The target was a toxin from Hymenobacteraceae, or possibly one domain of it. The site was a helical surface bearing both charged and aromatic side chains, together with the loops beside it.

Target sequence: MGTEQTRMPFLEEVEEFLKELHFKIGFRDNVFFEDDRLKNRLALAELRDWGYTGQDRIKFIQSLTVANYSEGPKADNQNIPSQGNLWIFGLVIQSQFKKKKKLEYYIKVQLGSPDSNVVCISFHPAESPIQYPKLRSQKATI

Starting 79-residue minibinder: VHFDFSDPRAFEPAGALGYAYAKEGRFDDALDLYRQAEDLSEESGKEFISAFRRSAAKDKAVRLRVYDVLQAYKAEQQQ

Predicted complex (target, then binder):
């Protein structure tokens, strides 16, 4: 399984990535979602059943913090290298209609080139528990 | 320095100048270029940012500092 060839980033490196990601999304006002992928299409349909829109996926990405970090940076050996490294986050999303109904989502993003949108390669329920290696570094701060 | 952002050829040199200003720590001058573009339209502001990012593509430290300046500017406008 599953470890890609990436050293564990320092907390500051995750923070810097998130600053770049959130800034780019805020100024580009768009994210490209690979909804041709079956898991992403099914997940979007379920999010709509939960009362969300496609735009809410962008809001979920903008809510990510270092606590949500899971894996990356990883080399993109299957897509477009110029779109940058792959970063993976986890986020629990709750239905707006039934508060007990929630799922842990697997979110994989690439920052993209300066001229392109952020690419969200994966936005769907996780098939196995997501690990959050930075969660403890925020435990003492409130 | 003033640019005519209704001319699409202005964005690349304005972005390069913005990066040069930011490299020298002249963040107010870089912000002024962004404001010139934004005054024309929200889309022109975005195109200026893209041009700036192309010039600053290999300089993450400068990009992150400029993002802080732009974020503060935007927060002030929303009060």
């Amino acid at each position: 399984m599953g470890t890609e060839q990436t050293r564990m980033p320092f907390l500051e490196e995750v923070e810097e990535f998130l600053k770049e990601l959130h800034f780019k999304i805020g100024f580009r006002d768009n994210v490209f979602f690979e909804d041709d992928r079956l898991k992403n299409r099914l997940a979007l349909a379920e999010l709509r059943d939960w009362g969300y829109t496609g735009q809410d996926r962008i809001k979920f990405i903008q809510s990510l913090t270092v606590a949500n970090y899971s894996e990356g940076p990883k080399a993109d050996n299957q897509n477009i290298p110029s779109q940058g490294n792959l970063w993976i986050f986890g986020l629990v999303i709750q239905s707006q209609f039934k508060k007990k109904k929630k799922l842990e989502y697997y979110i994989k993003v690439q920052l993209g080139s300066p001229d392109s949108n952020v690419v969200c390669i994966s936005f769907h329920p996780a098939e196995s528990p997501i690990q959050y290696p930075k969660l403890r570094s925020q435990k003492a701060t409130i | 320095v003033h640019f005519d952002f209704s001319d699409p050829r202005a964005f690349e040199p304005a972005g390069a100048l913005g990066y040069a200003y930011a490299k020298e720590g002249r963040f107010d001058d870089a912000l002024d270029l962004y404001r010139q573009a934004e005054d024309l339209s929200e889309e022109s502001g975005k195109e200026f940012i893209s041009a700036f990012r192309r010039s600053a593509a290999k300089d993450k430290a400068v990009r992150l500092r400029v993002y802080d300046v732009l974020q503060a500017y935007k927060a002030e406008q929303q009060q």

All structures here were computed, and every effect on binding was a model's estimate rather than a measurement.

At the start, binder I49, Y67 and L70 lay against target F23, while binder Y34, K46, I49 and K74 surrounded target F27. Salt bridges joined binder K60 to target E16, R53 and R63 to E20, D68 to K19, and R54 to D115. Binder L64 rested on target E16 and K19. All mutations were in the binder, and each mutant was built from and compared with the current lead, initially the starting design.

Y34F/R63M/L70R/K74R was predicted to impair binding. The model could not place this mutant reliably, so its new contacts were unknown. The mutations removed the salt bridge from binder R63 to target E20, put a charge where L70 had touched target F23, and altered two neighbours of target F27. No single one could be blamed.

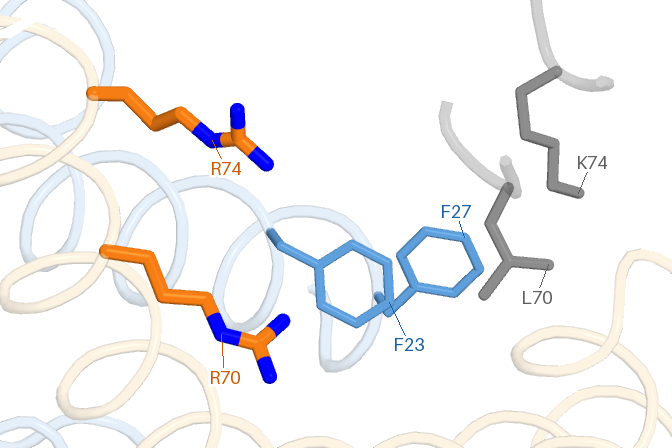
L70R and K74R laid onto the earlier pose near target F23 and F27, with old side chains gray, new ones orange and target residues blue. Here and below, any dashes link polar atoms that lie close in one sampled model; the text goes by what most predictions agree on, which may be fewer bonds.

For I49L/R54K/K60R/D68N, predicted affinity was lower, again without a dependable pose. Binder I49 had touched target F23 and F27, and the other three residues had paired with target D115, E16 and K19, respectively. The substitutions were chemically mild, but D68N removed a charge and the rest changed shape or reach, which together may have loosened the fit.

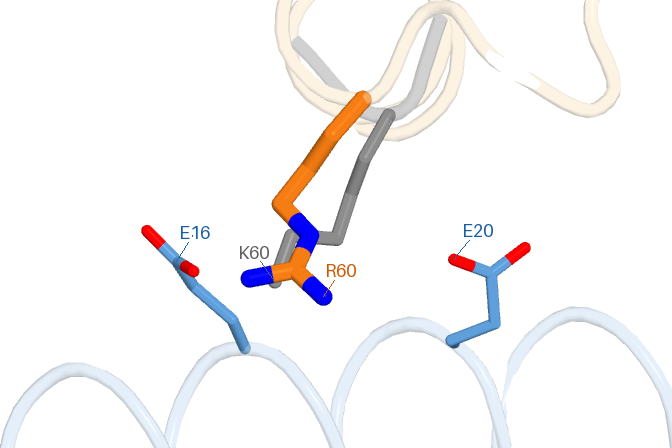
K60R laid onto the earlier pose near target E16 and E20.

K46R/R53K/K60Y/R63A was less likely to bind, by the model, and its placement was uncertain. Binder K46 had touched target F27, while R53, K60 and R63 had formed salt bridges with target E20 or E16. Removing the charges at 60 and 63 plausibly left that acidic patch short of partners, though neither change was isolated.

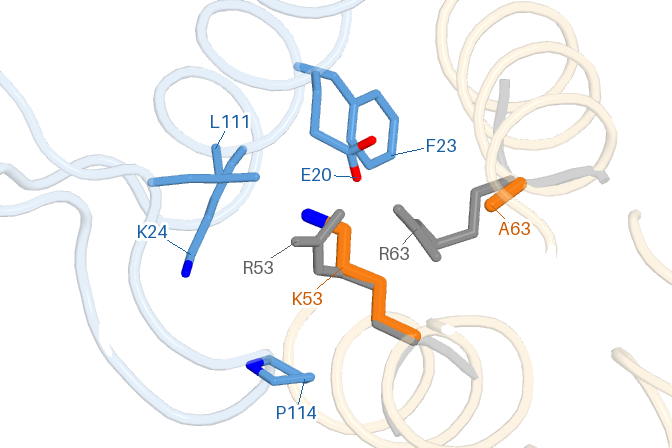
R53K and R63A laid onto the earlier pose near target E20, F23, K24 and P114.

The predicted effect of R53L was positive. Binder R53 had paired with target E20 but also sat near the like charge of target K24. Leucine instead packed against target F23 and P114. Binder R63 also reached P114 and Y67 reached target K19, while Y34 drew away from target F27. Nonpolar packing and relief of repulsion apparently outweighed the lost salt bridge. This mutant became the current lead.

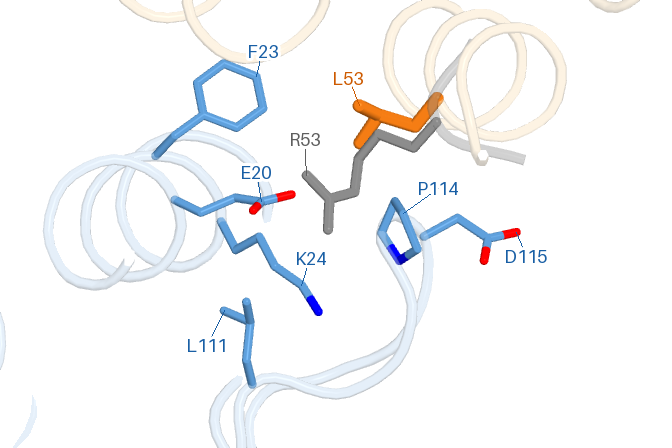
R53L with target E20, F23, K24, P114 and D115.

K74R left predicted affinity about the same. Arginine kept the lysine's contact with target F27 and added a hydrogen bond to the backbone of target G26. Binder Y34 regained F27 and I49 reached target R28, yet these extra contacts brought no clear benefit, and the mutation was not kept.

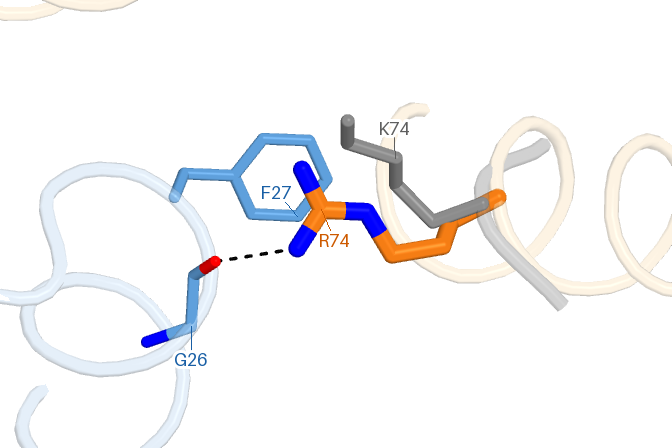
K74R with target G26 and F27.

Y34W/S50H/R63Y/Y67Q was predicted to impair binding severely, and no reliable complex emerged. Binder Y34 had only grazed target F27, but S50 had hydrogen-bonded to target R28, and R63 had paired with E20. Binder Y67 had stretched across target K19, E20 and F23, with a hydrogen bond to E20. Disturbing so much of the interface at once left the cause unresolved.

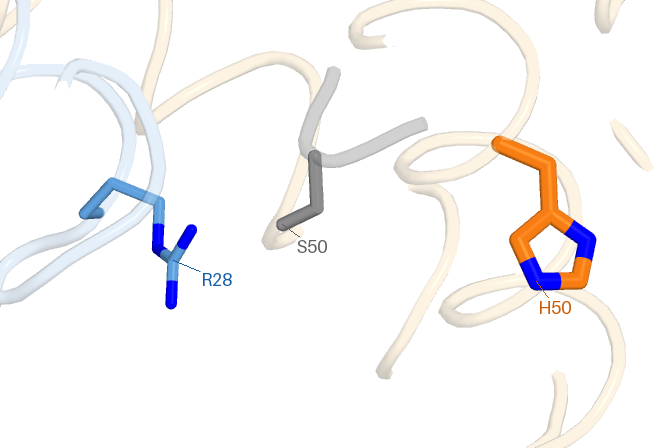
S50H laid onto the earlier pose beside target R28.

With L70A, predicted affinity was higher. Alanine touched target F23 and F27 just as leucine had. Binder Y34 regained F27, and K46 and I49 packed against target R28. A smaller side chain may have let the binder settle more comfortably over the two rings. L70A joined R53L in the current lead.

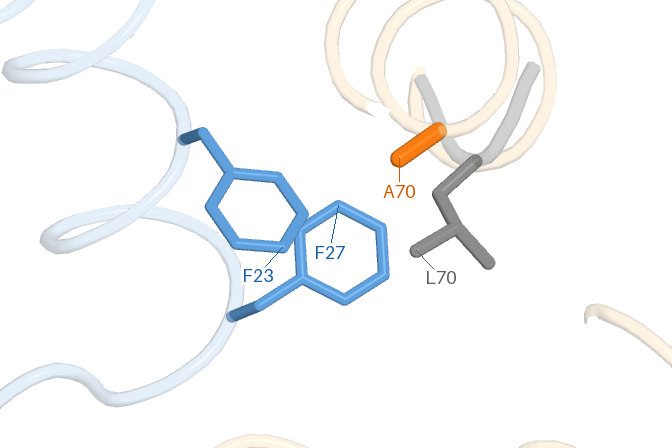
L70A with target F23 and F27.

L53F was far less likely to bind, by the model. Binder L53 now touched target F23, P114 and D115, whereas phenylalanine kept only F23. The rigid ring probably fitted poorly between the target's helix and loop, so hydrophobicity alone did not seem sufficient here.

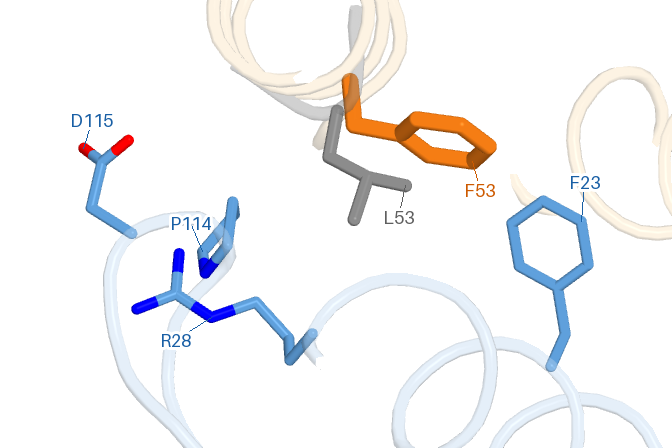
L53F with target F23, R28, P114 and D115.

The predicted effect of L53E was strongly negative, and the model found no trustworthy pose. A carboxylate replaced the leucine that had lain against target F23, P114 and D115. It would presumably be costly to bury, and could be repelled by D115.

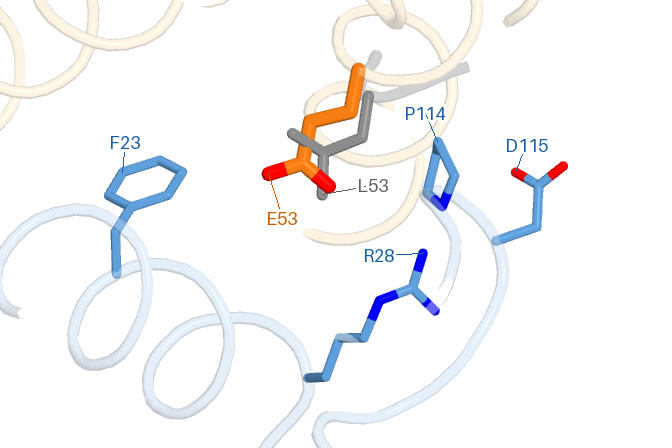
L53E with target F23, R28, P114 and D115.

K74R, now on a lead carrying A70, was predicted to improve binding. As before, arginine kept the contact with target F27 and hydrogen-bonded to the backbone of G26, while binder R63 lost its salt bridge to target E20. The same bond had brought no gain with L70 present, so the contacts alone did not explain the difference, although the smaller neighbour a helical turn away may have mattered. K74R entered the current lead.

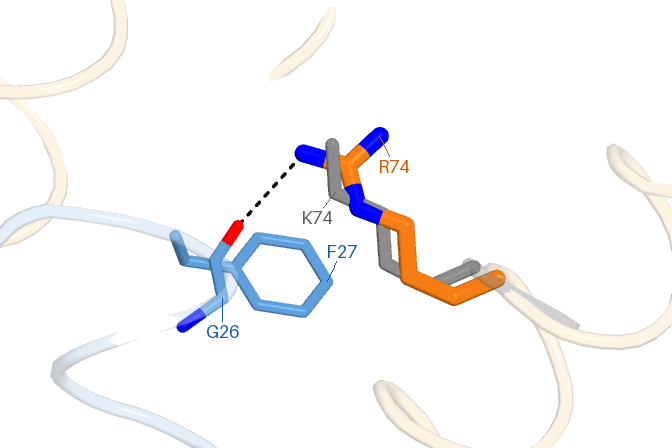
K74R with target G26 and F27.

Predicted affinity was lower for A57S. In this binder loop, alanine and serine both merely brushed target P114. Binder L53 picked up target D115 and R63 recovered E20, but R54 lost its salt bridge to D115 and Y73 left target F27. Those losses may have contributed, and the current lead stood.

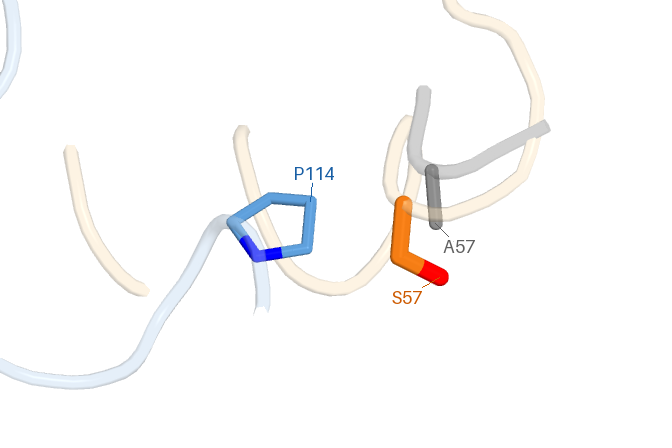
A57S beside target P114.

H2N made no appreciable difference to predicted binding. Neither residue, in a loop at the binder's N terminus, had a lasting contact with the target. Binder R63 regained target E20 and R74 lost its hydrogen bond to G26, suggesting that these contacts could shift with small variations in the model. The mutation was dropped.

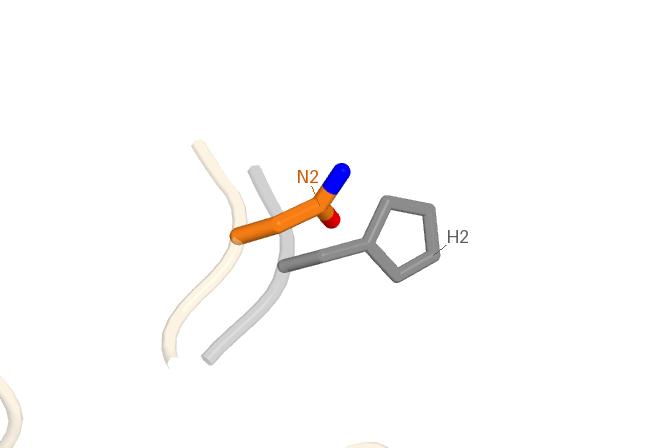
H2N, with no target residue close enough to be drawn.

The predicted effect of G45A was neutral. Alanine generally favors a helix more than glycine does, but neither engaged the target from this spot in the binder's third helix. The salt bridge from binder R63 to target E20 reappeared without a clear gain, and G45 was retained.

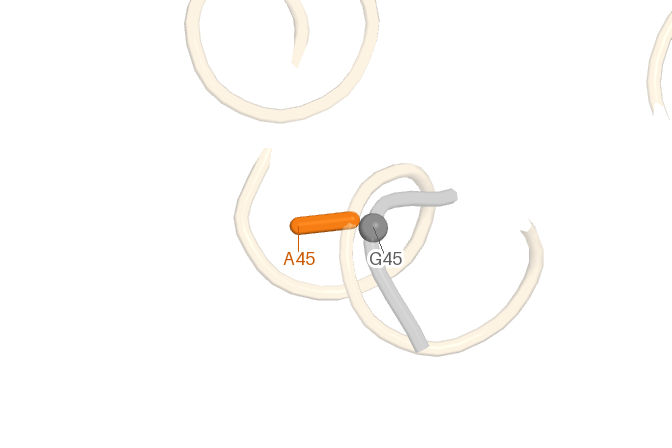
G45A, with no target residue near enough to be shown.

K46F was predicted to impair binding greatly. Binder K46 had packed against target R28, whereas phenylalanine lay against target F27. Binder I49 also lost R28 and Y73 lost F27, although R63 regained E20. The new aromatic contact seemed a poor exchange for the packing that the flexible lysine had allowed around R28.

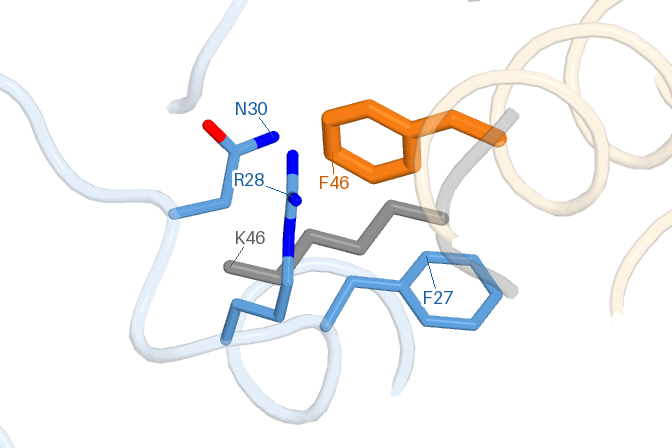
K46F with target F27, R28 and N30.

A70V was less likely to bind, by the model. Valine kept target F23 but lost F27. Binder K46 shifted from target R28 to F27, I49 lost R28 and L53 lost F23, while R63 regained E20. Like the result with leucine, this suggested that extra bulk at position 70 disturbed the packing of the neighbouring helix.

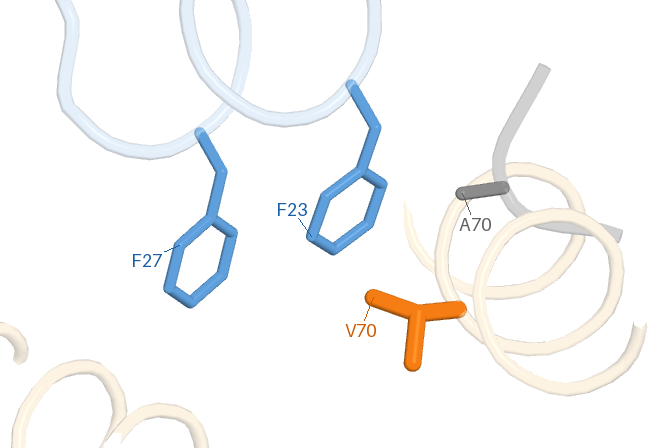
A70V with target F23 and F27.

Y34H gave much lower predicted affinity. Histidine still touched target F27, while binder Y73 lost that residue and R63 regained E20. These modest changes did not account for so large a drop. The smaller, more polar ring may have covered F27 less well or weakened the binder's own packing.

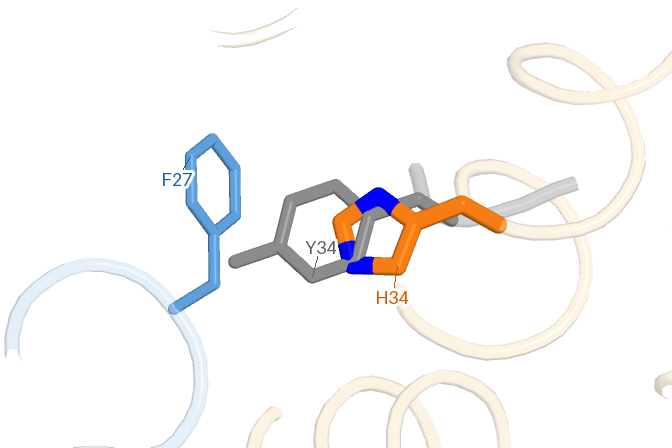
Y34H beside target F27.

For R63N, the predicted effect was strongly negative, with no convincing placement on the target. Binder R63 made only marginal contact with target E20 in the current lead, but had formed a salt bridge with it in many related models. A short, neutral asparagine could offer neither that reach nor that charge. Every mutant that replaced R63 had fared worse, and this one isolated the position.

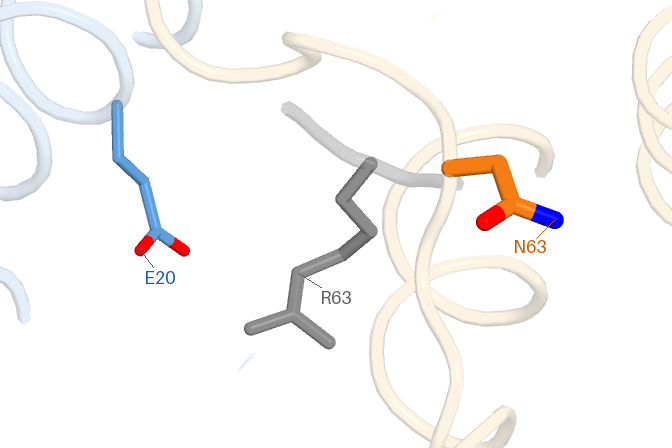
R63N laid onto the earlier pose near target E20.

L64E was much less likely to bind, by the model. Binder L64 had rested against target E16, and glutamate brought a like charge to the same place. Binder K60 lost its packing on E16, and R54 lost its salt bridge to target D115. Repulsion probably unsettled the interface well beyond the mutated residue.

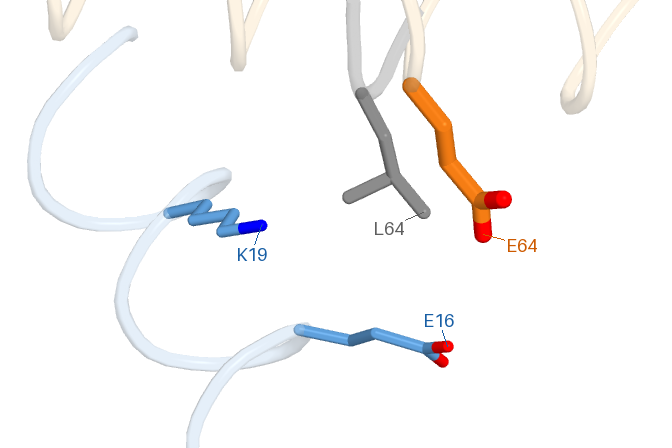
L64E with target E16 and K19.

K23R/E24Q/A57S/Q71F was predicted to improve binding. Binder Q71 had made no lasting contact, but phenylalanine packed against target K19, H22, F23 and F27. Binder positions 23 and 24 stayed clear of the target, and S57 still only brushed target P114. Binder R63 regained E20 and L64 reached K19, while I49 and Y73 lost F27. The new ring was the likeliest source of the gain, since A57S alone had been unfavorable, but Q71F was never tested separately. All four mutations were carried forward.

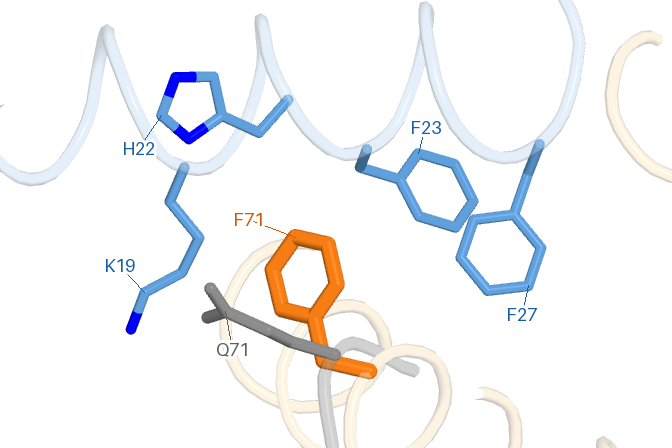
Q71F with target K19, H22, F23 and F27.

That mutant was the best design overall, differing from the start by K23R/E24Q/R53L/A57S/L70A/Q71F/K74R. Its predicted affinity was much higher than the starting design's, and its interface was modelled with confidence.

Final sequence: VHFDFSDPRAFEPAGALGYAYARQGRFDDALDLYRQAEDLSEESGKEFISAFLRSASKDKAVRLRVYDVAFAYRAEQQQ

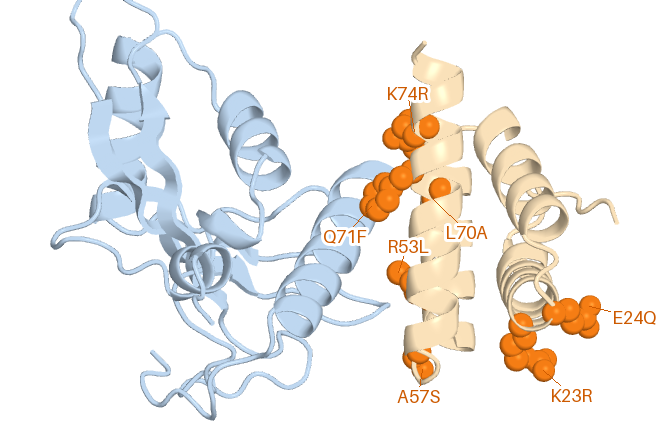
The final complex, with the target pale blue, the binder pale orange and side chains that differ from the start as orange spheres.

The predictions favored a binder that covered target F23 and F27 with side chains of well-matched size. That meant leucine at binder position 53 between target F23 and P114, a small alanine at 70, tyrosine at 34 and probably an aromatic ring at 71, with I49 and Y67 completing the cover of F23. Alongside A70, arginine was preferred at 74, where it reached the backbone of target G26. Binder K46, I49 and S50 held target R28.

Around this core, the favored design kept complementary charges: binder R63 for target E20, K60 for E16, D68 for K19 and R54 for D115. Of these, only R63 was tested alone. The model disfavored acidic residues at binder positions 53 and 64, phenylalanine at 46 or 53, added bulk at 70, histidine at 34 and the loss of the long, positive side chain at 63.